Antibody swaps at the YTH domain of Arabidopsis CPSF30

A tyrosine set in a glycine-rich loop was the landmark of this site. It belonged to our target, the YTH domain of the 30-kDa cleavage and polyadenylation specificity factor 30 from Arabidopsis thaliana, and the binder was an antibody Fv. All structures and binding effects here were computed, and none was tested at the bench.

Target sequence: NRYFVVKSNNRENFELSVQQGVWATQRSNEAKLNEAFDSVENVILIFSVNRTRHFQGCAKMTSRIGGYIGGGNWKHEHGTAQYGRNFSVKWLKLCELSFHKTRNLRNPYNENLPVKISRDCQELEPSVGEQLASLL

Starting antibody: VH: QVQLVQSGAEVKKPGASVKVSCKASGYTFTDYYINWMRQAPGQGLEWMGWINTNFAIPTYADKFQGRVTFTLDTSISTAYMELSRLRSDDTAVYYCARNRYGRFYLDYWGQGTLVTVSS VL: DVVMTQSPLSLPVTLGQPASISCRSSQSLVNNNGNNFLHWYLQKPGQSPQLLIYLASKRFSGVPDRFSGSGSGTDFTLKISRVEAEDVGVYYCMQSISLPYTFGQGTKLEIK

Computed backbone of the complex, before any changes:
Amino acid sequence: NRYFVVKSNNRENFELSVQQGVWATQRSNEAKLNEAFDSVENVILIFSVNRTRHFQGCAKMTSRIGGYIGGGNWKHEHGTAQYGRNFSVKWLKLCELSFHKTRNLRNPYNENLPVKISRDCQELEPSVGEQLASLL
Amino acid sequence: QVQLVQSGAEVKKPGASVKVSCKASGYTFTDYYINWMRQAPGQGLEWMGWINTNFAIPTYADKFQGRVTFTLDTSISTAYMELSRLRSDDTAVYYCARNRYGRFYLDYWGQGTLVTVSS
Amino acid sequence: DVVMTQSPLSLPVTLGQPASISCRSSQSLVNNNGNNFLHWYLQKPGQSPQLLIYLASKRFSGVPDRFSGSGSGTDFTLKISRVEAEDVGVYYCMQSISLPYTFGQGTKLEIK
């Protein structure tokens, strides 16, 4: 398995993803996620809605980015980058996990910083990713 | 082989409720939404909404909001549509159909369930 | 809501001749991946609808190649190169770019 922290600019887009089984990230992150999708059976995306100080759940990536994936009338926040192409996801868990409960999880792939300090599409070292996912 | 098999025809009085079932087979039930449509006699198709099968999260077309409820029993791969406070203009054939998450076309449909609301 | 408008609504056709059905949408059906979320269904007499064409131009499994779809954006066409008796029924276009999903009014194809 490979694990990534994914940030949503707003709760509306998170809820749309849960409803439709799709997601989109910034174009600069697409190559990284596609490489991960091609390399392992399970790419797990751990979602946090910006400014909530919580993780809201996780989904499995079920397609490469692009292709015939529909949906995704994403709400664009003023001053943020445009979304790239859609890909499909299967939602696995929905929750509200406080960042405080993750305070002891540090990511070797991000200079051993706490997982709560992850930028969008930051990969987690697999054992850390598994531990964070288990808390959800 | 993919199948969606619906419950039999129903006759109801105005003000009653009806619950139609849609039993799926031949595929992984939780990989697909179940959609509900209806077709009044001699009329076209109308989308009523769908249900996310992973978490039983429904979405209803505004016209039906407050009168329709979608539920699931994933242990038997079955979806249900309940329509309350029936009126004579709810007389229609009701269909279930599936679409894969991320792929928004209805590839397989149930055989339809005639609901007649007699005044 | 996205309004889907079909023409003609009634289509009498001589057996073996071509048929063409138009579908227009009130909004573009192209998503950010570049695909057109317009689909065609046939409802044969006494049957449930069956998928013919998805994403404007892709034939569903088992659909004969005499059926073809074309168009982009707001204007779409379903063509049957040589109409057969089994093609009788009502044809619907459907958009799935946005909720609620909406259908055209239907085109009744009959052999004259």

Numbering runs sequentially along each chain. Antibody residues are marked heavy or light, and all others are the target's.

At the start, light CDR1 lay along the loop around Tyr68. Heavy CDR3 reached between that loop and Gln20, while the other heavy loops met Val18, Gln19 and the strand from Lys90 to Leu94. Each variant was built on the running best, initially this antibody, and compared with it.

1. Light Asn32Ser left predicted binding about the same. In CDR1, the asparagine had hydrogen-bonded to Asn86 and the Gly84 backbone, whereas the shorter serine only grazed them. Those bonds seemed dispensable, but the swap was not kept.

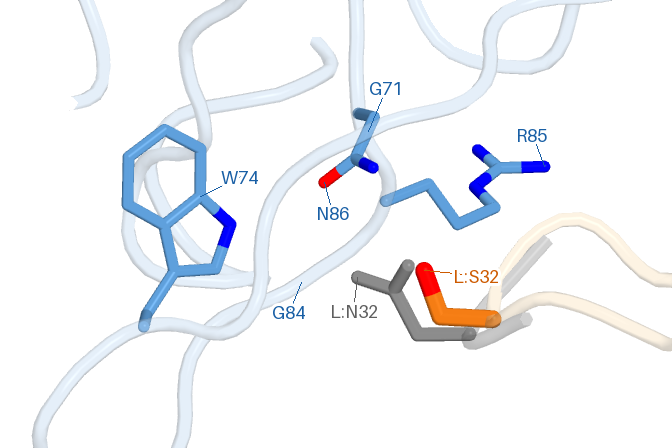
Light Asn32Ser, with the old side chain gray, the new one orange, and target residues including Gly84, Arg85 and Asn86 blue. Throughout, dashed lines are the polar contacts of just the one model drawn; the description keeps to bonds found in a majority of the models.

2. Heavy Gly102Ser + Phe104Ser made no real difference to the modelled interface. In CDR3, heavy Ser102 added a backbone bond to Gln20 and leaned on Ser88, while removing the phenyl ring gave up packing against Gln20, Val22, Gly70 and Gly71. A gain may have offset a loss.

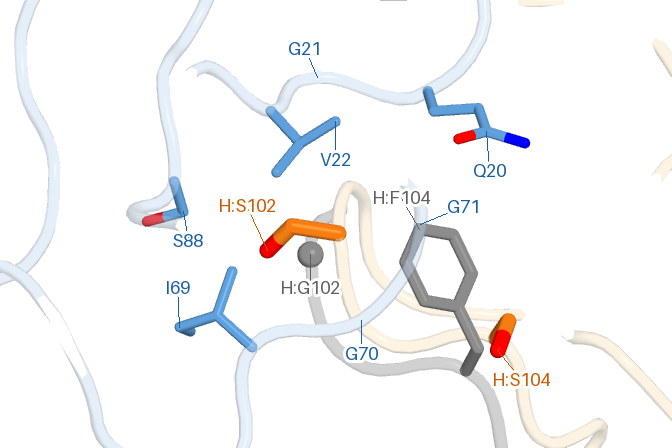
Heavy Gly102Ser + Phe104Ser beside target Gln20, Gly70 and Ser88.

3. Light Asn31Phe + Leu55Lys was predicted to weaken binding greatly. The asparagine had bonded to the Ile69 backbone, and the CDR2 leucine had rested against Tyr68. The variant could not be placed reliably, so its contacts were unknown. Losing a hydrogen-bonding amide or putting charge against the tyrosine could each have been responsible.

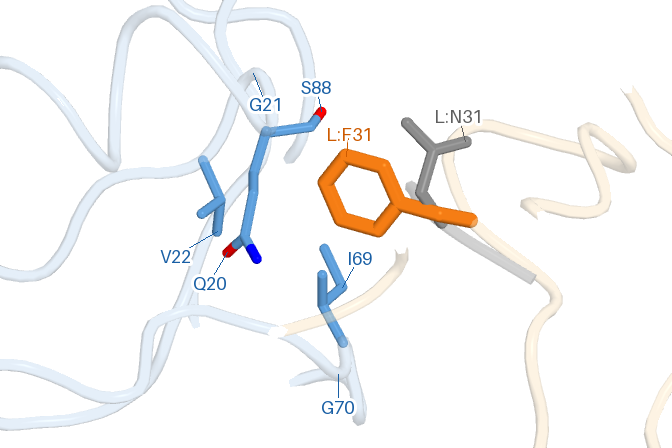
Light Asn31Phe, with the old binder laid onto the new pose, near target Gln20, Ile69 and Gly70.

4. With heavy Arg103Glu, the modelled interface improved slightly, giving a new running best. The CDR3 arginine had lain against Ile69, while the glutamate found no lasting partner. The contacts did not explain the gain.

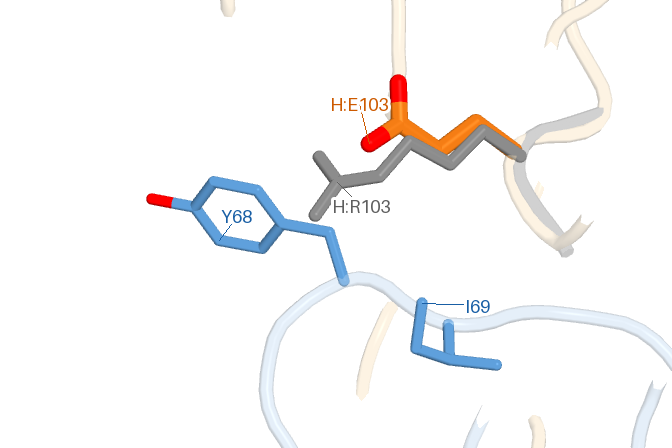
Heavy Arg103Glu beside target Tyr68 and Ile69.

5. Heavy Tyr101Phe left predicted binding essentially unchanged. With or without its hydroxyl, this CDR3 ring merely brushed Ser88, and the phenylalanine also skimmed Val89. The hydroxyl apparently had little to do.

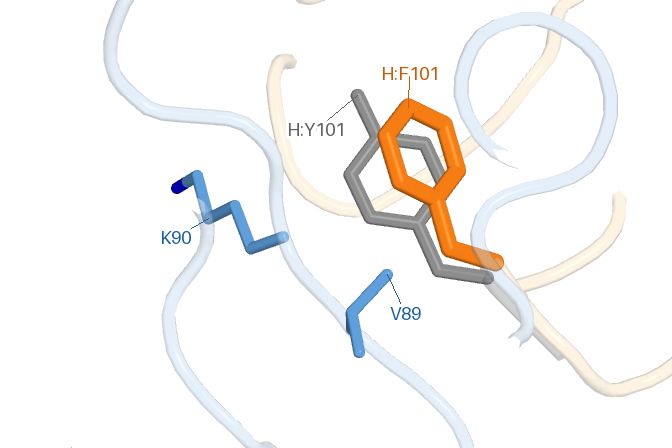
Heavy Tyr101Phe near target Val89 and Lys90.

6. After light Asn35Leu, the modelled interface held level. Leucine kept this CDR1 position against Tyr68 but could not hydrogen-bond to the Gly67 backbone, suggesting that the bond was optional.

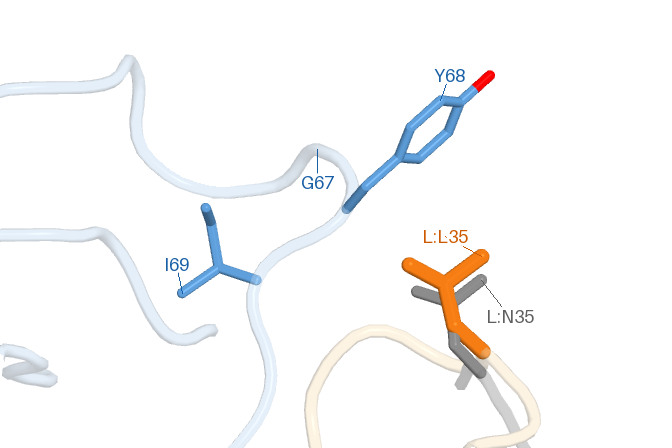
Light Asn35Leu with target Gly67, Tyr68 and Ile69.

7. Heavy Tyr33Ile + Tyr101Phe + Gly102Ala + Tyr105Trp was predicted to strengthen binding and became the running best. In CDR1, the isoleucine surrendered the tyrosine's bonds to the backbone from Gln19 to Gly21, and heavy Phe101 now settled against Gln20 and Gly21. Heavy Ala102 kept the backbone bond to Gly70, added one to Gln20, and packed against Ile69 and Ser88. The tryptophan scarcely reached Tyr68. A smaller heavy residue 33 may have let CDR3 move in, but no swap could be credited alone.

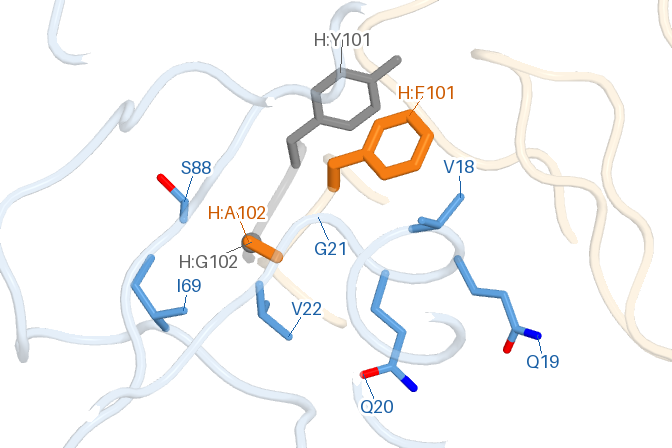
Heavy Gly102Ala + Tyr101Phe among target Gln20, Gly21, Ile69 and Ser88.

8. Light Asn35Leu, on this new background, again made little difference to predicted binding. As before, the Gly67 bond went and the Tyr68 packing stayed. The running best kept its asparagine.

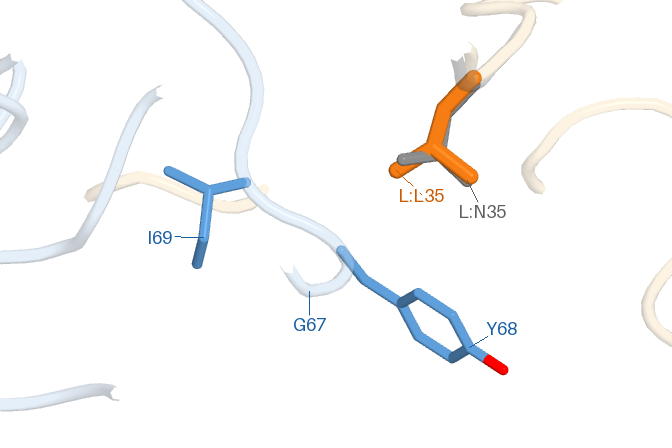
Light Asn35Leu alongside target Gly67, Tyr68 and Ile69.

9. Heavy Phe101Tyr left the modelled interface about as good as before. Both rings covered Gln20 and Gly21, so the hydroxyl looked unimportant in this arrangement too. Phenylalanine stayed.

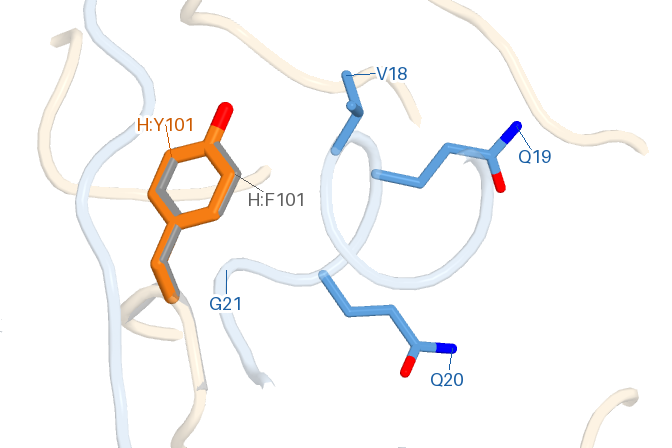
Heavy Phe101Tyr beside target Gln19, Gln20 and Gly21.

10. With heavy Ile33Arg + Asn54Gln + Phe101Tyr + Ala102Gly, the modelled interface deteriorated. Arginine gained bonds to the Gln19 and Gln20 backbone, but the longer CDR2 amide lost its bond to the Trp91 backbone. The tyrosine slipped off Gln20, and glycine kept both backbone bonds while losing the packing against Ile69 and Ser88. The lost fit may have outweighed the new bonds.

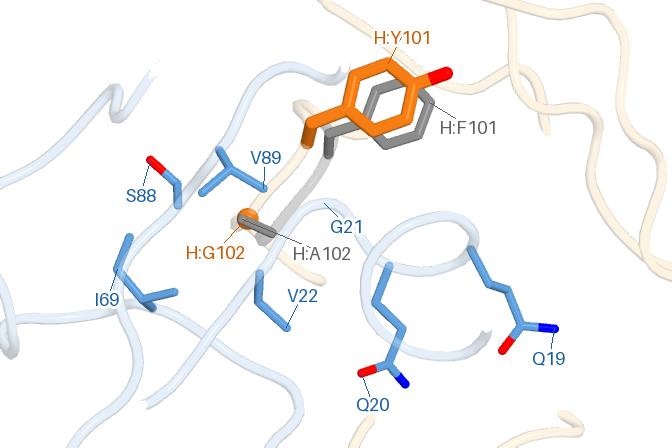
Heavy Ala102Gly + Phe101Tyr with target Gln20, Gly21, Ile69 and Ser88.

11. Heavy Trp50Tyr + Asn52Tyr + Trp105Ser + light Asn33Gln was predicted to weaken binding sharply, and no trustworthy arrangement emerged. Heavy Trp50 had covered Gln20, and heavy Asn52 had bonded to the Val18 and Gln19 backbone. Light Asn33 had held the backbone of Gly66, Gly67, Ile69 and Asn86. Such bonds depend on exact reach, so enlarging either asparagine was a plausible cause.

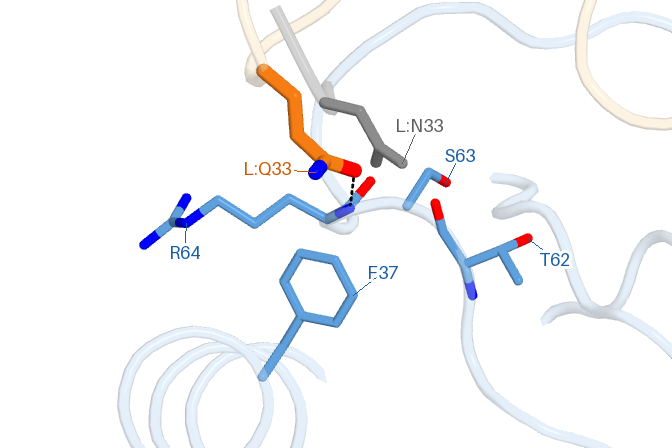
Light Asn33Gln, with the old binder laid onto the new pose, near target Phe37, Thr62, Ser63 and Arg64.

12. Heavy Asn52Met + Phe55Val + Thr59His + light Asn35Ile made the modelled interface deteriorate badly. Methionine replaced bonds to the Val18 and Gln19 backbone with packing alone. Valine met only Leu92, where the phenyl ring had spanned Val18, Trp91 and Leu94. Histidine lay against Gln19, and isoleucine stayed on Tyr68 without the Gly67 bond. The first two swaps, both in heavy CDR2, seemed the likeliest causes, though neither was isolated.

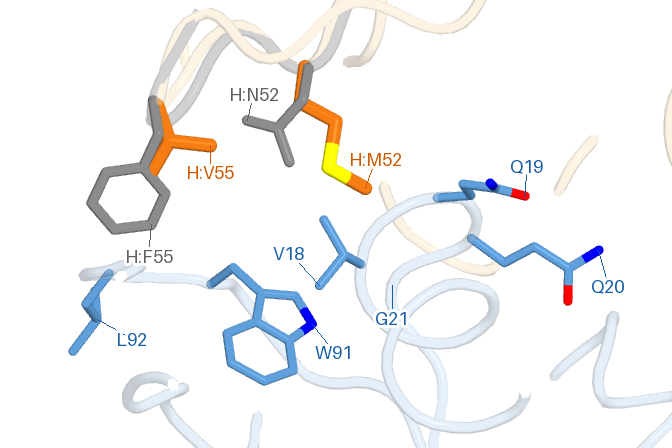
Heavy Phe55Val + Asn52Met, with the old binder laid onto the new pose, near target Val18, Gln19, Trp91 and Leu92.

13. With heavy Phe101Tyr + Ala102Gly + light Asn35Tyr + Phe37Leu, the modelled interface probably deteriorated. The light positions still packed against Tyr68 and Gly70, although the Gly67 bond disappeared. Glycine again lost the contacts with Ile69 and Ser88, hinting that alanine's methyl group was useful.

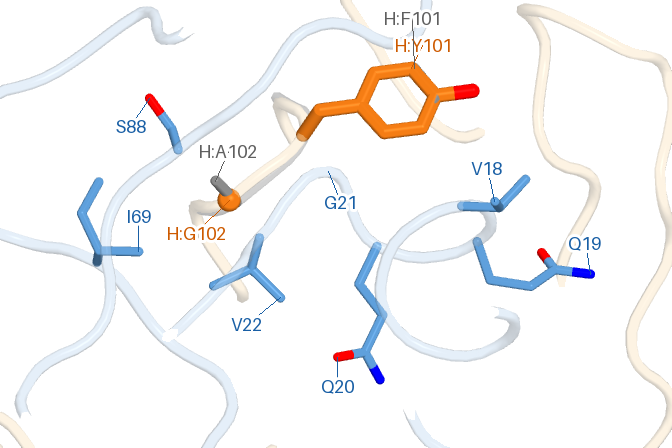
Heavy Ala102Gly + Phe101Tyr near target Gln20, Gly21, Ile69 and Ser88.

14. Heavy Ile57Leu + light Phe37Leu was predicted to strengthen binding slightly, and both swaps were carried forward. The heavy CDR2 leucine only skimmed Val18 and Gln19, where isoleucine had pressed on Gln19. The light CDR1 leucine preserved the contact with Gly70. Nearby, a bond to the Ile69 backbone passed from light Asn33 to light Asn35, but nothing clearly accounted for the gain.

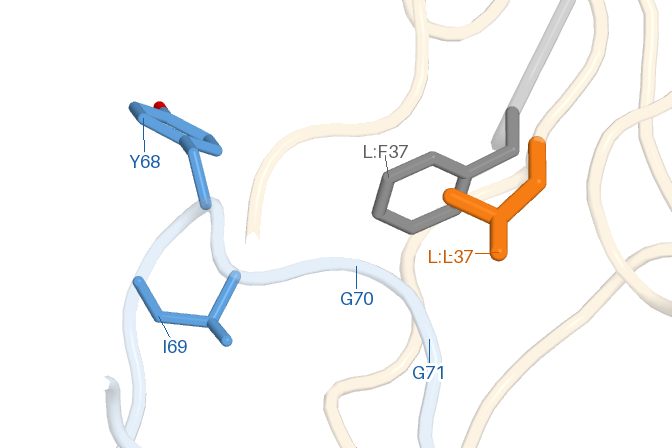
Light Phe37Leu beside target Ile69, Gly70 and Gly71.

15. Heavy Asn54Gln + light Asn32Ser + Asn35Leu + Lys58Asn hardly moved predicted binding. Glutamine lost the Trp91 bond, and leucine gave up bonds to the loop backbone while packing against Tyr68 and Ile69. Serine still bonded to Gly84, and the CDR2 asparagine took over lysine's hold on Tyr68. These positions appeared tolerant.

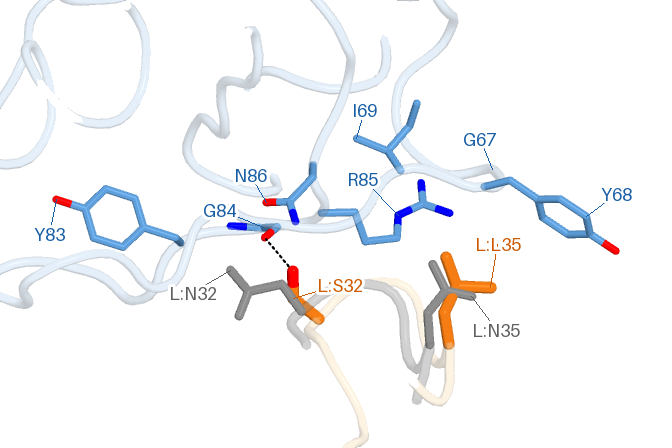
Light Asn32Ser + Asn35Leu with target Tyr68, Ile69, Gly84 and Asn86.

16. Heavy Ala102Gln + light Asn32Met was predicted to weaken binding. Glutamine reached Gly21, Tyr68 and Val89 but lost the backbone bond to Gly70, and methionine dropped the Gly84 bond. The neighbouring CDR3 rings also lost some packing, so the larger side chain may have crowded that loop.

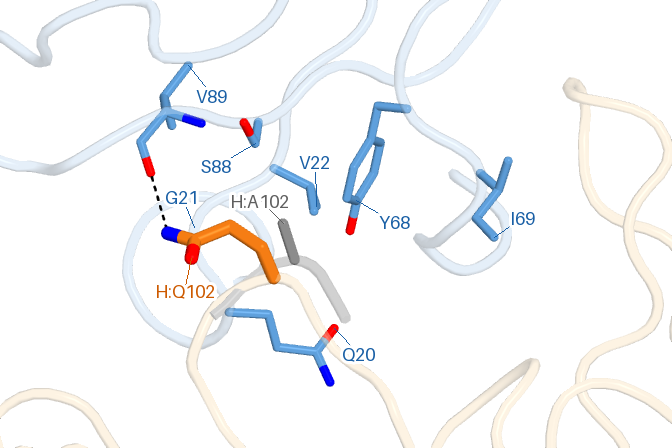
Heavy Ala102Gln among target Gln20, Gly21, Tyr68, Ser88 and Val89.

17. After heavy Leu57Thr, the modelled interface deteriorated. Threonine turned a glancing contact into a hydrogen bond with Gln19, but heavy Trp50 lost its own bond to that residue. Heavy Asn54 also released Trp91, and heavy Phe101 came off Gln20. The new bond perhaps competed with a better arrangement.

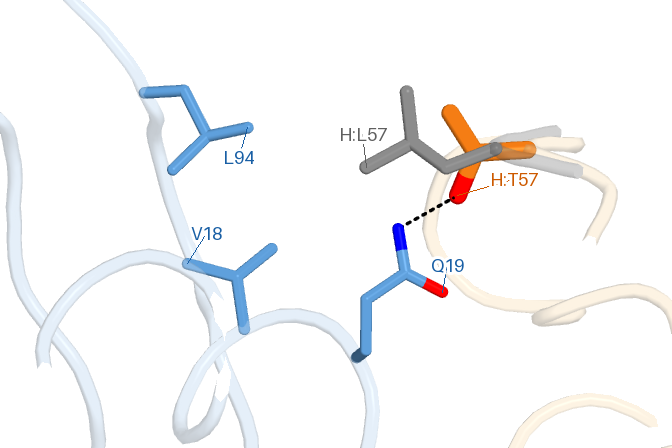
Heavy Leu57Thr near target Val18, Gln19 and Leu94.

The overall best was variant 14, predicted to bind far more strongly than the start. It carried heavy Tyr33Ile + Ile57Leu + Tyr101Phe + Gly102Ala + Arg103Glu + Tyr105Trp + light Phe37Leu.

Final antibody: VH: QVQLVQSGAEVKKPGASVKVSCKASGYTFTDYIINWMRQAPGQGLEWMGWINTNFALPTYADKFQGRVTFTLDTSISTAYMELSRLRSDDTAVYYCARNRFAEFWLDYWGQGTLVTVSS VL: DVVMTQSPLSLPVTLGQPASISCRSSQSLVNNNGNNLLHWYLQKPGQSPQLLIYLASKRFSGVPDRFSGSGSGTDFTLKISRVEAEDVGVYYCMQSISLPYTFGQGTKLEIK

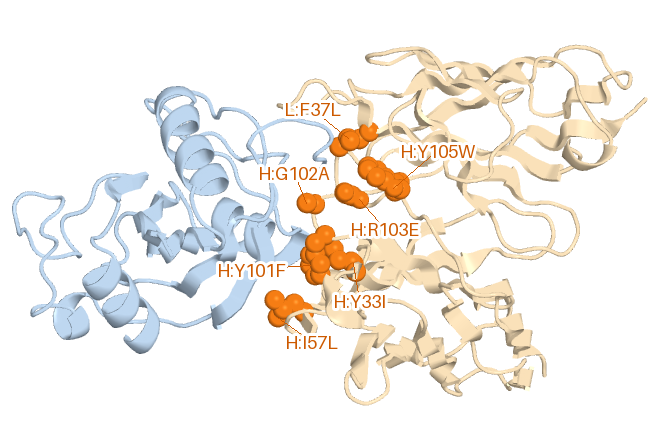
The whole final complex, with the target pale blue, the binder pale orange, and side chains that differ from the start as orange spheres.

So what did this target want? It offered plenty of exposed backbone, and the predictions favored small residues that fitted it closely. Alanine at heavy 102 bridged Gln20 and Gly70 through its own backbone while touching Ser88. Asparagines at heavy 52 and light 31 and 33 supplied further bonds to the target backbone, though they were only ever replaced alongside other swaps.

Around these, the favored design placed aromatic rings at heavy 50, 101 and 104 against Gln20, and at heavy 55 against Val18, Trp91 and Leu94. Leucine at light 55 met Tyr68, and heavy Asp31 paired with Lys90. Light 32 accepted serine, light 35 leucine, and heavy 101 tyrosine.

The predictions argued against threonine at heavy 57 and, less directly, against glycine or glutamine at heavy 102. Above all, they disfavored combinations that enlarged the asparagines at heavy 52 or light 31 or 33, shrank heavy Phe55, or put lysine at light 55.